Minibinder design against a DUF952 domain-containing protein

Target, a DUF952 domain-containing protein from Alphaproteobacteria: MIENTPEFVYRLASAEEWRQAQETGALPRRDIDVKDGYFHLSTREQALKTARLHFAGATDLVALEIPLAAIADKVKFELAPKRGEAFPHYHGDLLSSHVRKAIRLEPNGAAFSFGGDQ

Starting design, a 91-residue minibinder: MREQEERDRRFRREMEREAERLIREGRIRDQRQAERELLRLLRRIRRHFGRPESEEEEDVRFVRRLVENYAQFPPEQIFRFFLRVLLARLR

Predicted structure:
């Protein structure tokens, strides 16, 4: 069953990446974004699993909250076969002005949870 | 200025009610119908906010791209989202 569109999408970043993006105005592409040609984003629930699977051990991880409506015309939800669900892929430059707020992801055992606002 | 803000708020509520009516009446059952109805709402929104005629083709392309990019979602479940995006863009 396809879920309703989310109100927000998320970019996982280190606190340092976010700090630097606020100075430069833009979020950097990672190797996978360059390879694929778009920014890899997540829904809220997807962000927690992505953090567990790909950022295990990180102590400075933030979820950058972006209103989907702000970037909607360049987002495509595409199936990631290994994950078995569609993920939001953003085909533009991701700007710090797109980010509504940065939310710390707090380690919780082997997983993460959304913490308080930064 | 305050009168314009009140007219804008009333207009937004009217558009939201119209979207709910279209969904309730089964008018947003597939991608084609969603595009058609969204284009009709676009014309009303453009008129309300006095958008320049020169921008119309771009706004139509925007609507079509939006509907296409979200085709995997049932149209009636995302039509409210489409309206919200248009109102924010054209305000």
């Amino acid at each position: 069953m396809i879920e309703n569109t989310p109100e927000f999408v998320y970019r996982l970043a280190s606190a340092e990446e976010w700090r630097q993006a606020q100075e430069t105005g833009a979020l950097p592409r990672r190797d996978i974004d360059v390879k694929d040609g778009y920014f890899h984003l997540s829904t809220r629930e997807q962000a927690l699993k992505t953090a567990r699977l790909h950022f295990a051990g990180a102590t400075d991880l933030v979820a950058l909250e972006i209103p989907l409506a702000a970037i909607a015309d360049k987002v495509k939800f595409e199936l990631a076969p290994k994950r078995g669900e569609a993920f939001p892929h953003y085909h533009g430059d991701l700007l710090s002005s797109h980010v509504r707020k940065a939310i710390r992801l707090e380690p919780n055992g082997a997983a993460f949870s959304f913490g308080g606002d930064q | 200025m305050r009168e314009q803000e009140e007219r804008d708020r009333r207009f937004r509520r009217e558009m939201e009610r119209e979207a709910e009516r279209l969904i309730r009446e089964g008018r947003i059952r597939d991608q084609r119908q969603a595009e058609r109805e969204l284009l009709r709402l676009l014309r009303r929104i453009r008129r309300h906010f006095g958008r320049p005629e020169s921008e119309e083709e771009e706004d139509v392309r925007f609507v079509r791209r939006l509907v296409e990019n979200y085709a995997q979602f049932p149209p009636e479940q995302i039509f409210r989202f489409f309206l919200r995006v248009l109102l924010a863009r054209l305000r």

The site lay where the target's N-terminal loop (I2, E3, N4, T5 and P6) met a later part of its chain. That part comprised L68 and A69 in a helix, A72 and D73 in a loop, and V75, K76, F77 and A86 in strands. All structures and binding outcomes here were computational estimates, and none was measured. The starting design, for which no reliable binding position was predicted, served as the first baseline, meaning the best design so far.

Step 1. R13E in binder helix 1 and R65V in helix 3 were together predicted to stabilize the complex. The binder now took up a defined position, with its V65 just grazing target D73 and its E13 making no lasting contact. Both changes removed a positive charge, but such sparse contacts did not explain the gain, and neither change could be credited alone. The pair became the baseline.

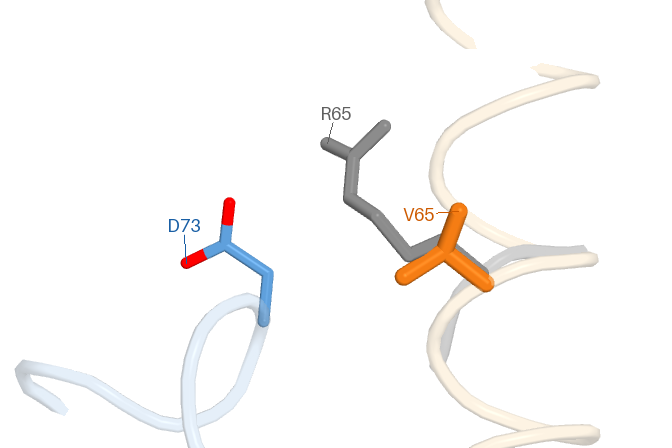
Binder change R65V beside target D73, with the old side chain in gray, the new one in orange and the target in blue. Only one of the repeated predictions is pictured each time, with dashes for its possible hydrogen bonds; some don't hold up in repeat predictions, and the text doesn't count them.

Step 2. F81N, in binder helix 4, was predicted to destabilize the complex. The phenylalanine had rested against target L68 and A72, and with asparagine the binder could no longer be placed reliably. A small polar amide was probably a poor substitute for a ring covering nonpolar side chains. The baseline kept F81.

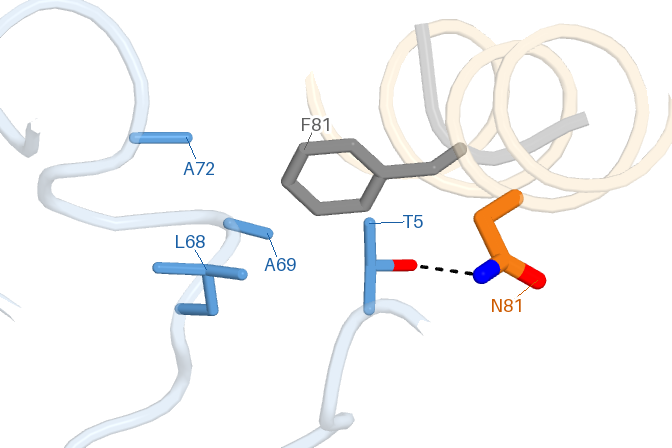
Binder change F81N with target T5, L68, A69 and A72.

Step 3. Combining R12S in helix 1, F62L in helix 3 and Q72A in the loop after helix 3 gave a predicted stabilization. Binder position 12 had no persistent contact in either form, and L62 lay against target D73 as the phenylalanine had. Binder Q72 had leaned on target F77 and hydrogen-bonded to its backbone, whereas the alanine only brushed target M1, I2, F77 and A86.

Contacts also shifted elsewhere. Binder N69 traded a hydrogen bond to the backbone of target D73 for a backbone-to-backbone bond with target F77. Binder Y70 gained packing against target V75, and binder R89 formed a salt bridge with target D73. Smaller side chains may have let the binder settle differently, though their separate effects were unknown. All three changes were carried forward.

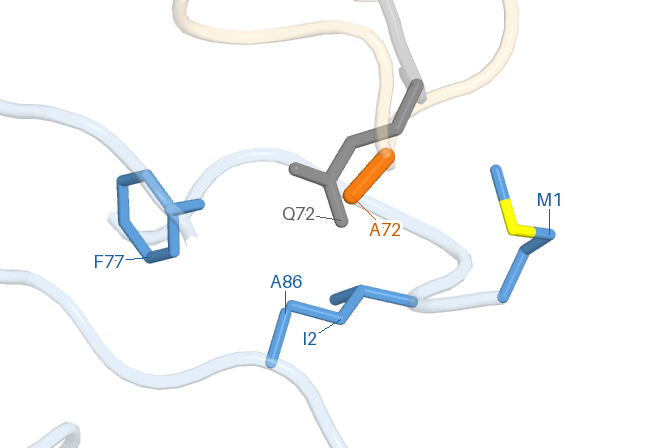
Binder change Q72A with target M1, I2, F77 and A86.

Step 4. Y70F in helix 3, F73E in the following loop and Q77N in helix 4 were predicted to destabilize the complex severely. In the baseline, binder Y70 had contacted target L68, A72, V75 and F77 and hydrogen-bonded to the backbone of target A72. Binder F73 had covered target I2, N4, T5, P6 and F77, while binder Q77 had hydrogen-bonded to target N4. The variant had no dependable binding position. Removing the tyrosine hydroxyl, putting a charge on a partly nonpolar patch or shortening the amide side chain could each have contributed. The set was discarded.

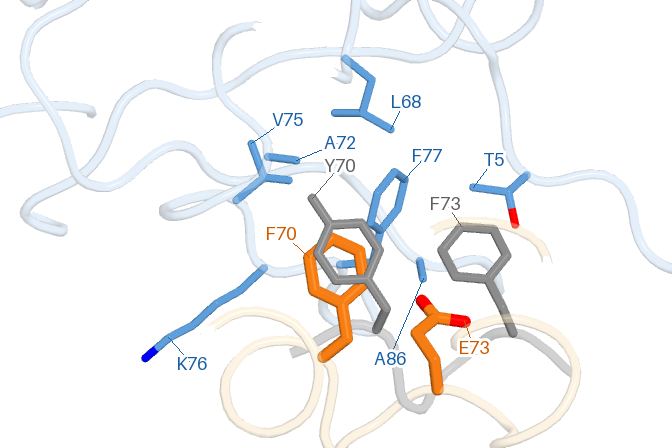
Binder changes Y70F and F73E with target T5, L68, A72, V75, K76, F77 and A86.

Step 5. With F81H in helix 4, the prediction was a much less stable complex. Binder F81 had been seated among target T5, L68, A69 and A72, and the histidine variant found no well-defined placement. Histidine kept a flat ring but was smaller and more polar, which suggested that ring shape alone did not satisfy this mostly hydrophobic patch. The baseline stood.

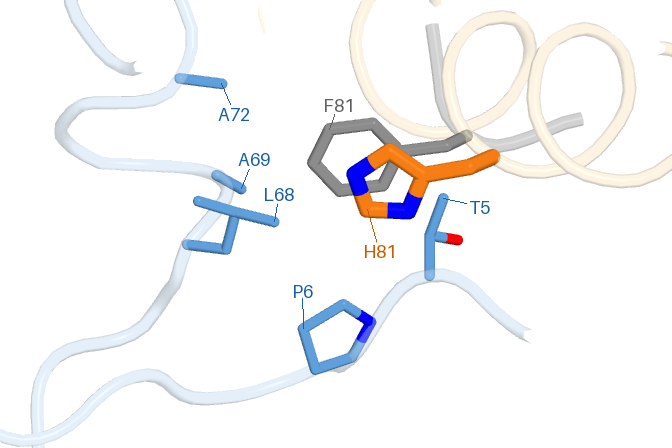
Binder change F81H with target T5, P6, L68, A69 and A72.

Step 6. A71V in the loop, with Q77D and F81L in helix 4, was predicted to destabilize the complex. Binder position 71 made no regular contact before or after. Binder D77 lay against target N4 and T5 but lacked the glutamine's hydrogen bond, and binder L81 reached target T5, L68 and A69 but not A72. Also lost were the backbone bond between binder N69 and target F77, the packing of binder Y70 against target V75, and that of binder F73 against target P6. Leucine seemed to preserve part of the phenylalanine's hydrophobic role, although the cost could not be assigned to one change. None was kept.

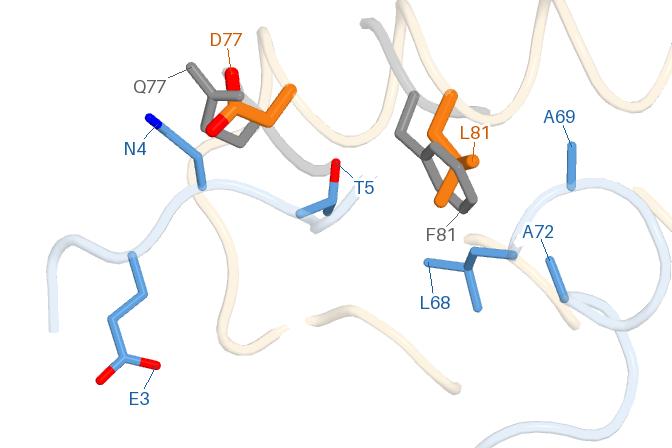
Binder changes F81L and Q77D with target E3, N4, T5, L68, A69 and A72.

Step 7. D30T, in the loop before binder helix 2, was predicted to stabilize the complex. Neither aspartate nor threonine made a sustained contact with the target, so the interface offered no direct explanation. An effect on the binder's own loop or overall charge was possible. T30 joined the baseline.

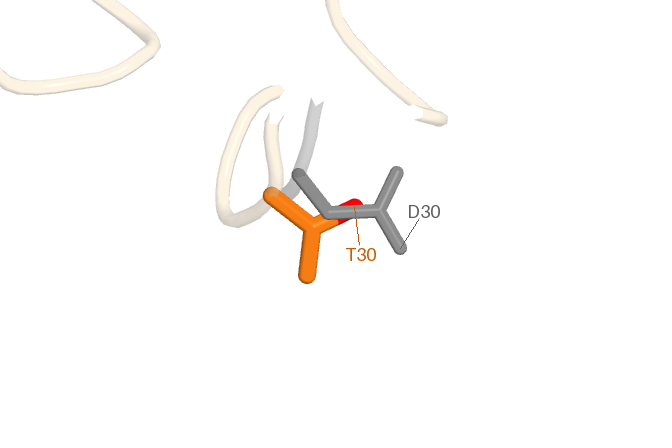
Binder change D30T, with no target residue close enough to be drawn.

Step 8. Q4R in binder helix 1 left the predicted stability about the same. The position had no lasting contact with the target as either residue, so the added positive charge apparently had no partner there. The change was not adopted.

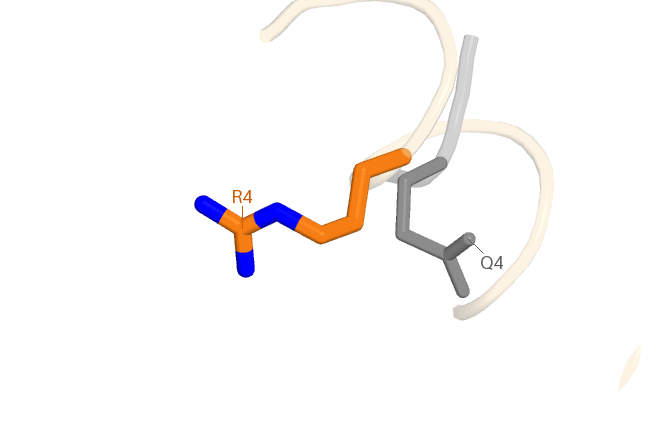
Binder change Q4R, with no target residue near enough to show.

Step 9. M1S at the binder's N-terminus and Q33D in helix 2 made no appreciable difference to the predicted stability. Neither position engaged the target consistently, before or after. Losing a nonpolar side chain and adding an acid outside the interface appeared to be tolerated together, and the baseline stayed as it was.

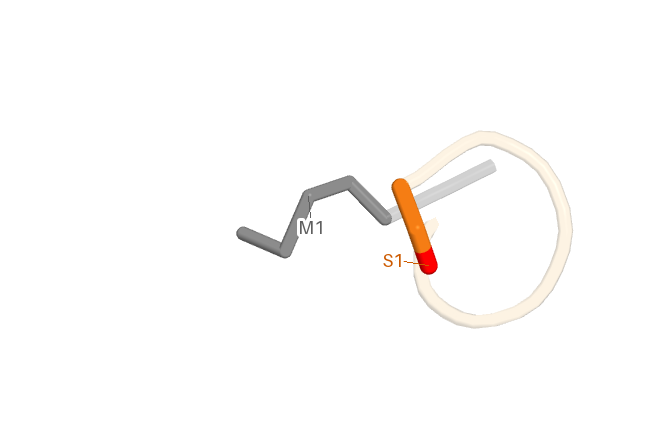
Binder change M1S, with no target residue within drawing range.

Step 10. A large destabilization was predicted for F81A in helix 4. A methyl group replaced the side chain that had spanned target T5, L68, A69 and A72, and the binder lost its defined position. Alanine was nonpolar but presumably too short to cover the patch. Together with the asparagine and histidine results, this pointed to a need for both bulk and hydrophobicity. Binder F81 was retained.

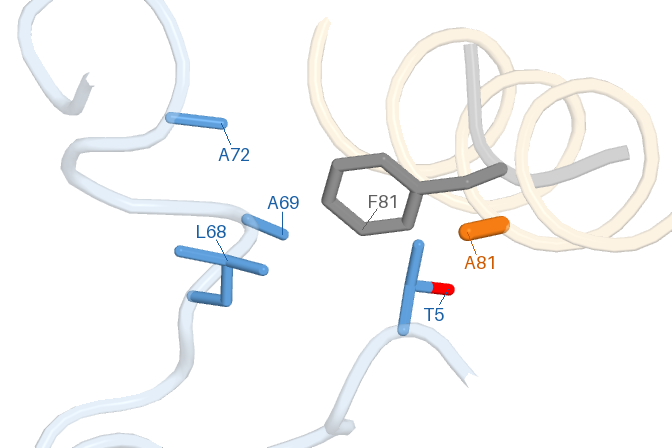
Binder change F81A with target T5, L68, A69 and A72.

Step 11. L66R in helix 3 and F82I in helix 4 were predicted to destabilize the complex greatly. Binder L66 had lain against target D73, and binder F82 had lightly touched target A72. The variant could not be positioned with confidence. An arginine near an aspartate might have offered a salt bridge, but the long, charged side chain may instead have disturbed local packing. The β-branched isoleucine could also have fitted its helix poorly. These possibilities were not separated, and both changes were dropped.

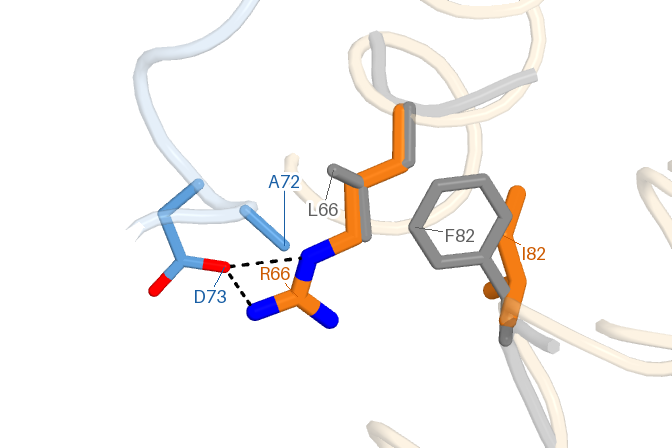
Binder changes L66R and F82I with target A72 and D73.

Step 12. Y70W in helix 3 was predicted to leave the complex far less stable. Tyrosine had combined packing against target L68, A72, V75 and F77 with a hydrogen bond to the backbone of target A72. With tryptophan, no reliable arrangement emerged. The larger indole probably could not occupy the same space while placing a donor where the hydroxyl had been. The baseline kept Y70.

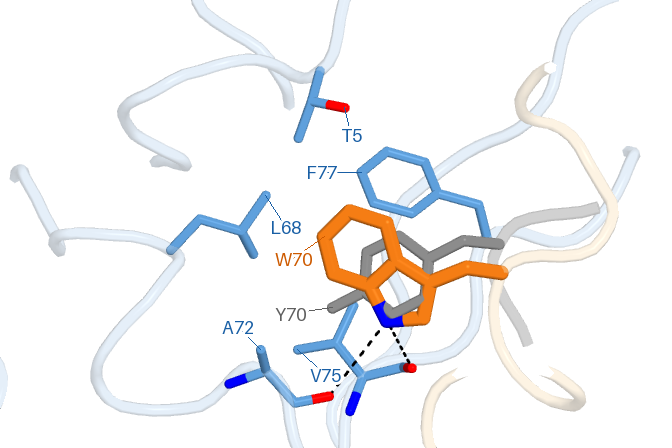
Binder change Y70W with target T5, L68, A72, V75 and F77.

Step 13. M1S at the binder's N-terminus and V65R in helix 3 were jointly predicted to stabilize the complex. Binder position 1 still had no regular contact. Binder V65 had by now no persistent contact either, while the restored arginine just reached target D73. Attraction between opposite charges was a plausible contribution, especially as M1S had been part of a neutral pair in step 9, but V65R was not tested alone. The result also cautioned against reading step 1 as a general preference for valine. Both changes entered the baseline.

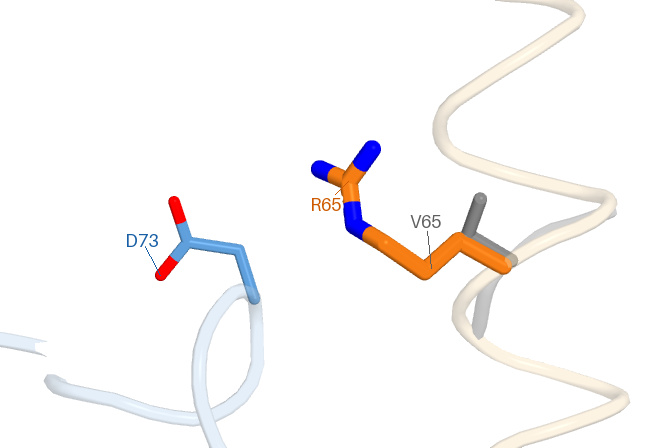
Binder change V65R with target D73.

Step 14. F73L and P74H in the loop, with Q77H in helix 4, were predicted to leave stability essentially unchanged. Binder F73 had contacted target N4, T5, P6 and F77, and the leucine contacted target I2, T5 and F77. Binder H74 sat against target E3 as the proline had. Binder H77 kept both the packing and the hydrogen bond with target N4, and added a backbone hydrogen bond to target T5. The new residues seemed to fill much the same roles, though gains and losses might have cancelled. The baseline was not replaced.

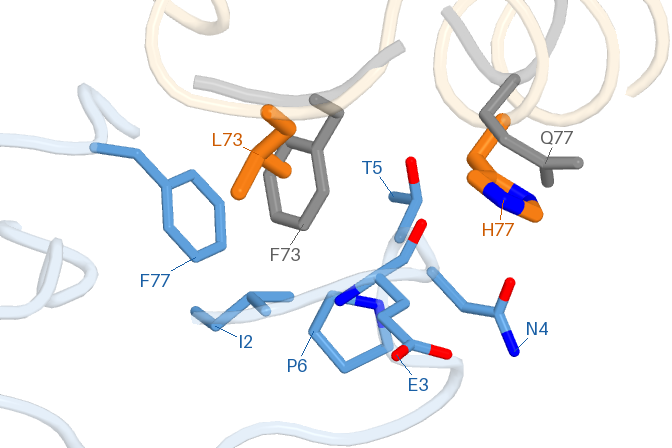
Binder changes F73L and Q77H with target I2, E3, N4, T5, P6 and F77.

Step 15. The loop change F73M was predicted to destabilize the complex sharply. Methionine still met target T5, P6 and F77 and also reached I2, but it no longer touched target N4, and binder Q77 lost its hydrogen bond to that residue. Loss of the ring alone seemed an incomplete explanation, since leucine had been tolerated in step 14, where the bond from binder position 77 survived. The flexible methionine may have supported this part of the interface less well. The change was rejected.

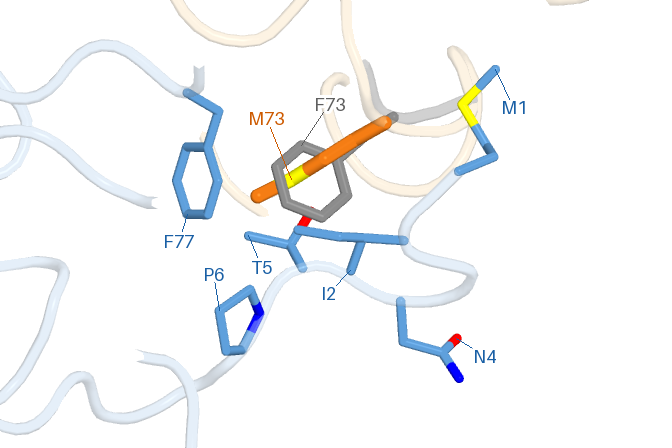
Binder change F73M with target M1, I2, N4, T5, P6 and F77.

Step 16. For Q31L and Q33D in helix 2, combined with F79A in helix 4, a more stable complex was predicted. None of these binder positions held a contact with the target in either form, so contacts did not account for the gain. Any benefit may have come indirectly through the binder's own helices. All three were carried forward.

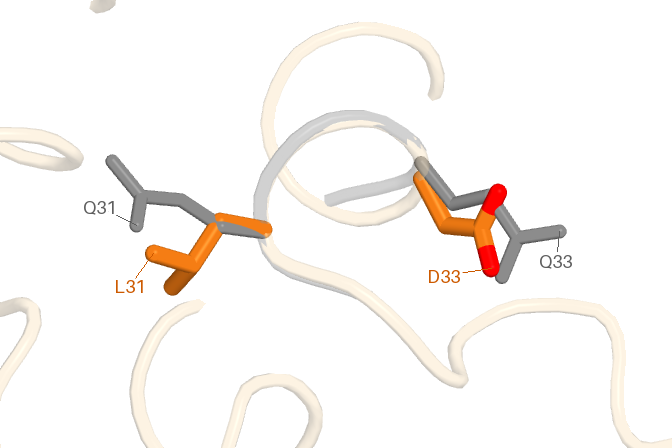
Binder changes Q31L and Q33D, with no target residue close enough to appear.

Step 17. L66M in helix 3, with Q77R and F81A in helix 4, was predicted to destabilize the complex strongly. Binder L66 had skimmed target A72 and D73, binder Q77 had hydrogen-bonded to target N4, and binder F81 had covered target T5, L68, A69 and A72. The variant had no trustworthy placement. F81A alone had been very damaging in step 10 and could have sufficed here, so little was learned about the other two changes. The baseline was retained.

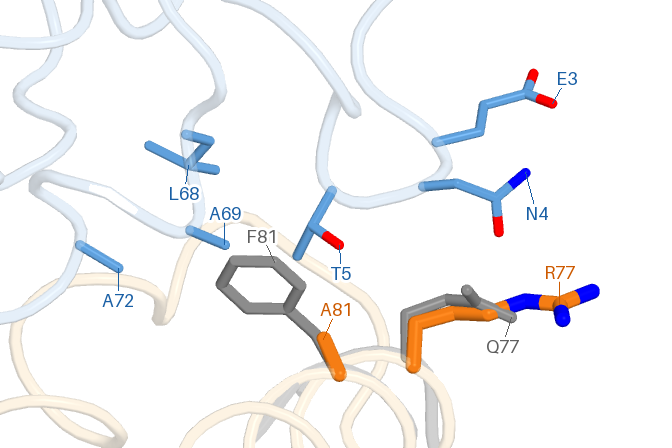
Binder changes Q77R and F81A with target E3, N4, T5, L68, A69 and A72.

Step 18. F82L in helix 4 was predicted to stabilize the complex. The phenylalanine had only grazed target A72, and the leucine made no lasting target contact. Elsewhere, however, binder V85 now rested against target A72, and binder R65 gained a hydrogen bond to the backbone of target D73. Trimming a bulky residue at the edge of the interface, while keeping it hydrophobic and suited to a helix, may have let its neighbors sit closer. L82 was kept.

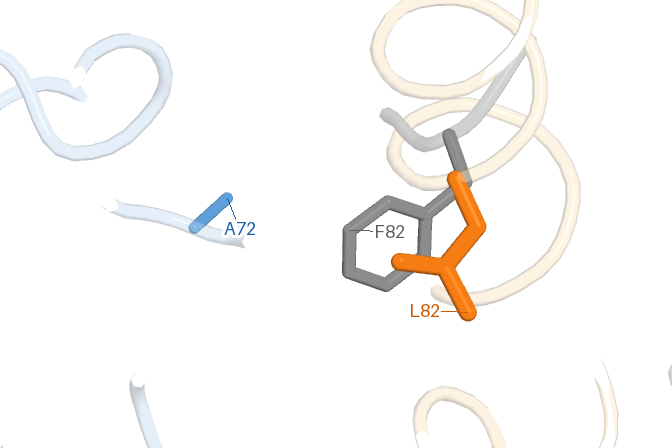
Binder change F82L with target A72.

Step 19. L66N in helix 3, A72Y in the binder's loop and R89N in helix 4 brought a large predicted destabilization. Binder N66 hydrogen-bonded to target D73 where leucine had packed, and binder L62 gained contact with the same aspartate. Binder Y72 lay against target F77 and A86, which the alanine had only brushed. At binder position 89, the salt bridge to target D73 gave way to a hydrogen bond from a neutral amide. The added contacts may not have repaid the loss of charge pairing and leucine packing, though no single change was isolated. The set was discarded.

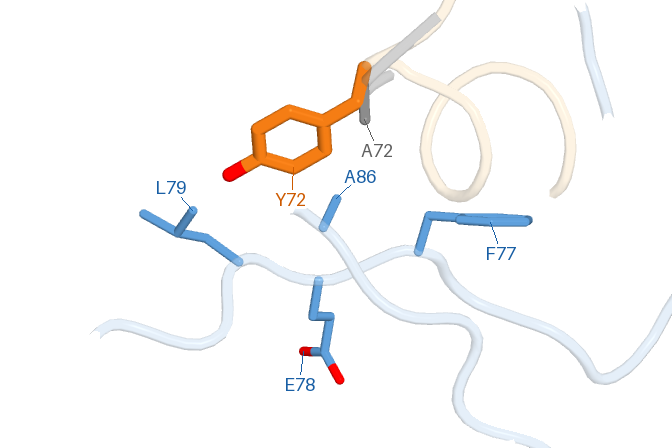
Binder change A72Y with target F77, E78, L79 and A86.

The best design overall was the baseline reached in step 18, predicted to form a far more stable complex than the starting design, with a confidently modelled interface. It carried M1S, R12S, R13E, D30T, Q31L, Q33D, F62L, Q72A, F79A and F82L, and position 65 had returned to arginine.

Final design: SREQEERDRRFSEEMEREAERLIREGRIRTLRDAERELLRLLRRIRRHFGRPESEEEEDVRLVRRLVENYAAFPPEQIARFLLRVLLARLR

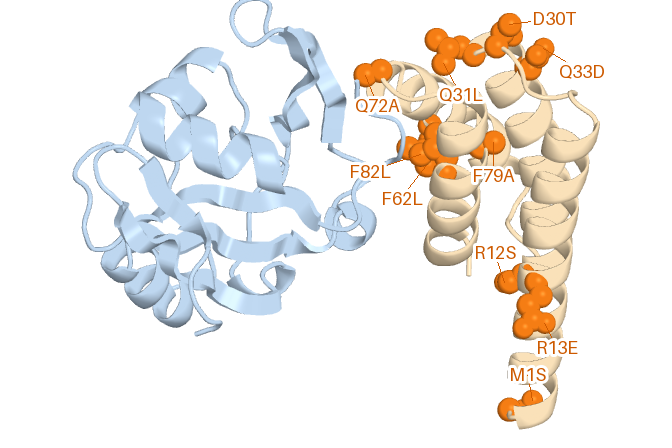
The whole final complex, with the target in pale blue, the binder in pale orange and the side chains that differ from the start as orange spheres.

Against this target, the predictions favored an interface built from binder helix 3, helix 4 and the loop between them, centered on aromatic residues. Binder position 81 did best with a large hydrophobic side chain, phenylalanine, over target T5, L68, A69 and A72. Position 70 favored tyrosine, which packed against target A72, V75 and F77 while hydrogen-bonding to the backbone of target A72. Binder F73 bridged the target's N-terminal loop and target F77, with leucine tolerated in one combination. Binder P74 against target E3, L66 against target D73 and V85 against target A72 extended the packing.

Around that center, the favored designs kept specific polar contacts. Binder position 77 hydrogen-bonded to target N4 as glutamine, or as histidine in the tolerated combination. Binder N69 bonded to the backbones of target V75 and F77 and lay against target K76. Target D73 was met by arginines, with binder R89 forming a salt bridge and binder R65 bonding to its backbone.

At the margin, the predictions preferred leucine to phenylalanine at binder position 82, and some gains came from positions with no target contact at all. They disfavored small or polar residues at binder position 81, tryptophan at 70 and methionine at 73. They also disfavored combinations that put an acid at 73 or 77, placed a polar or charged residue at 66, or removed the charge at 89, although those changes were never tested singly.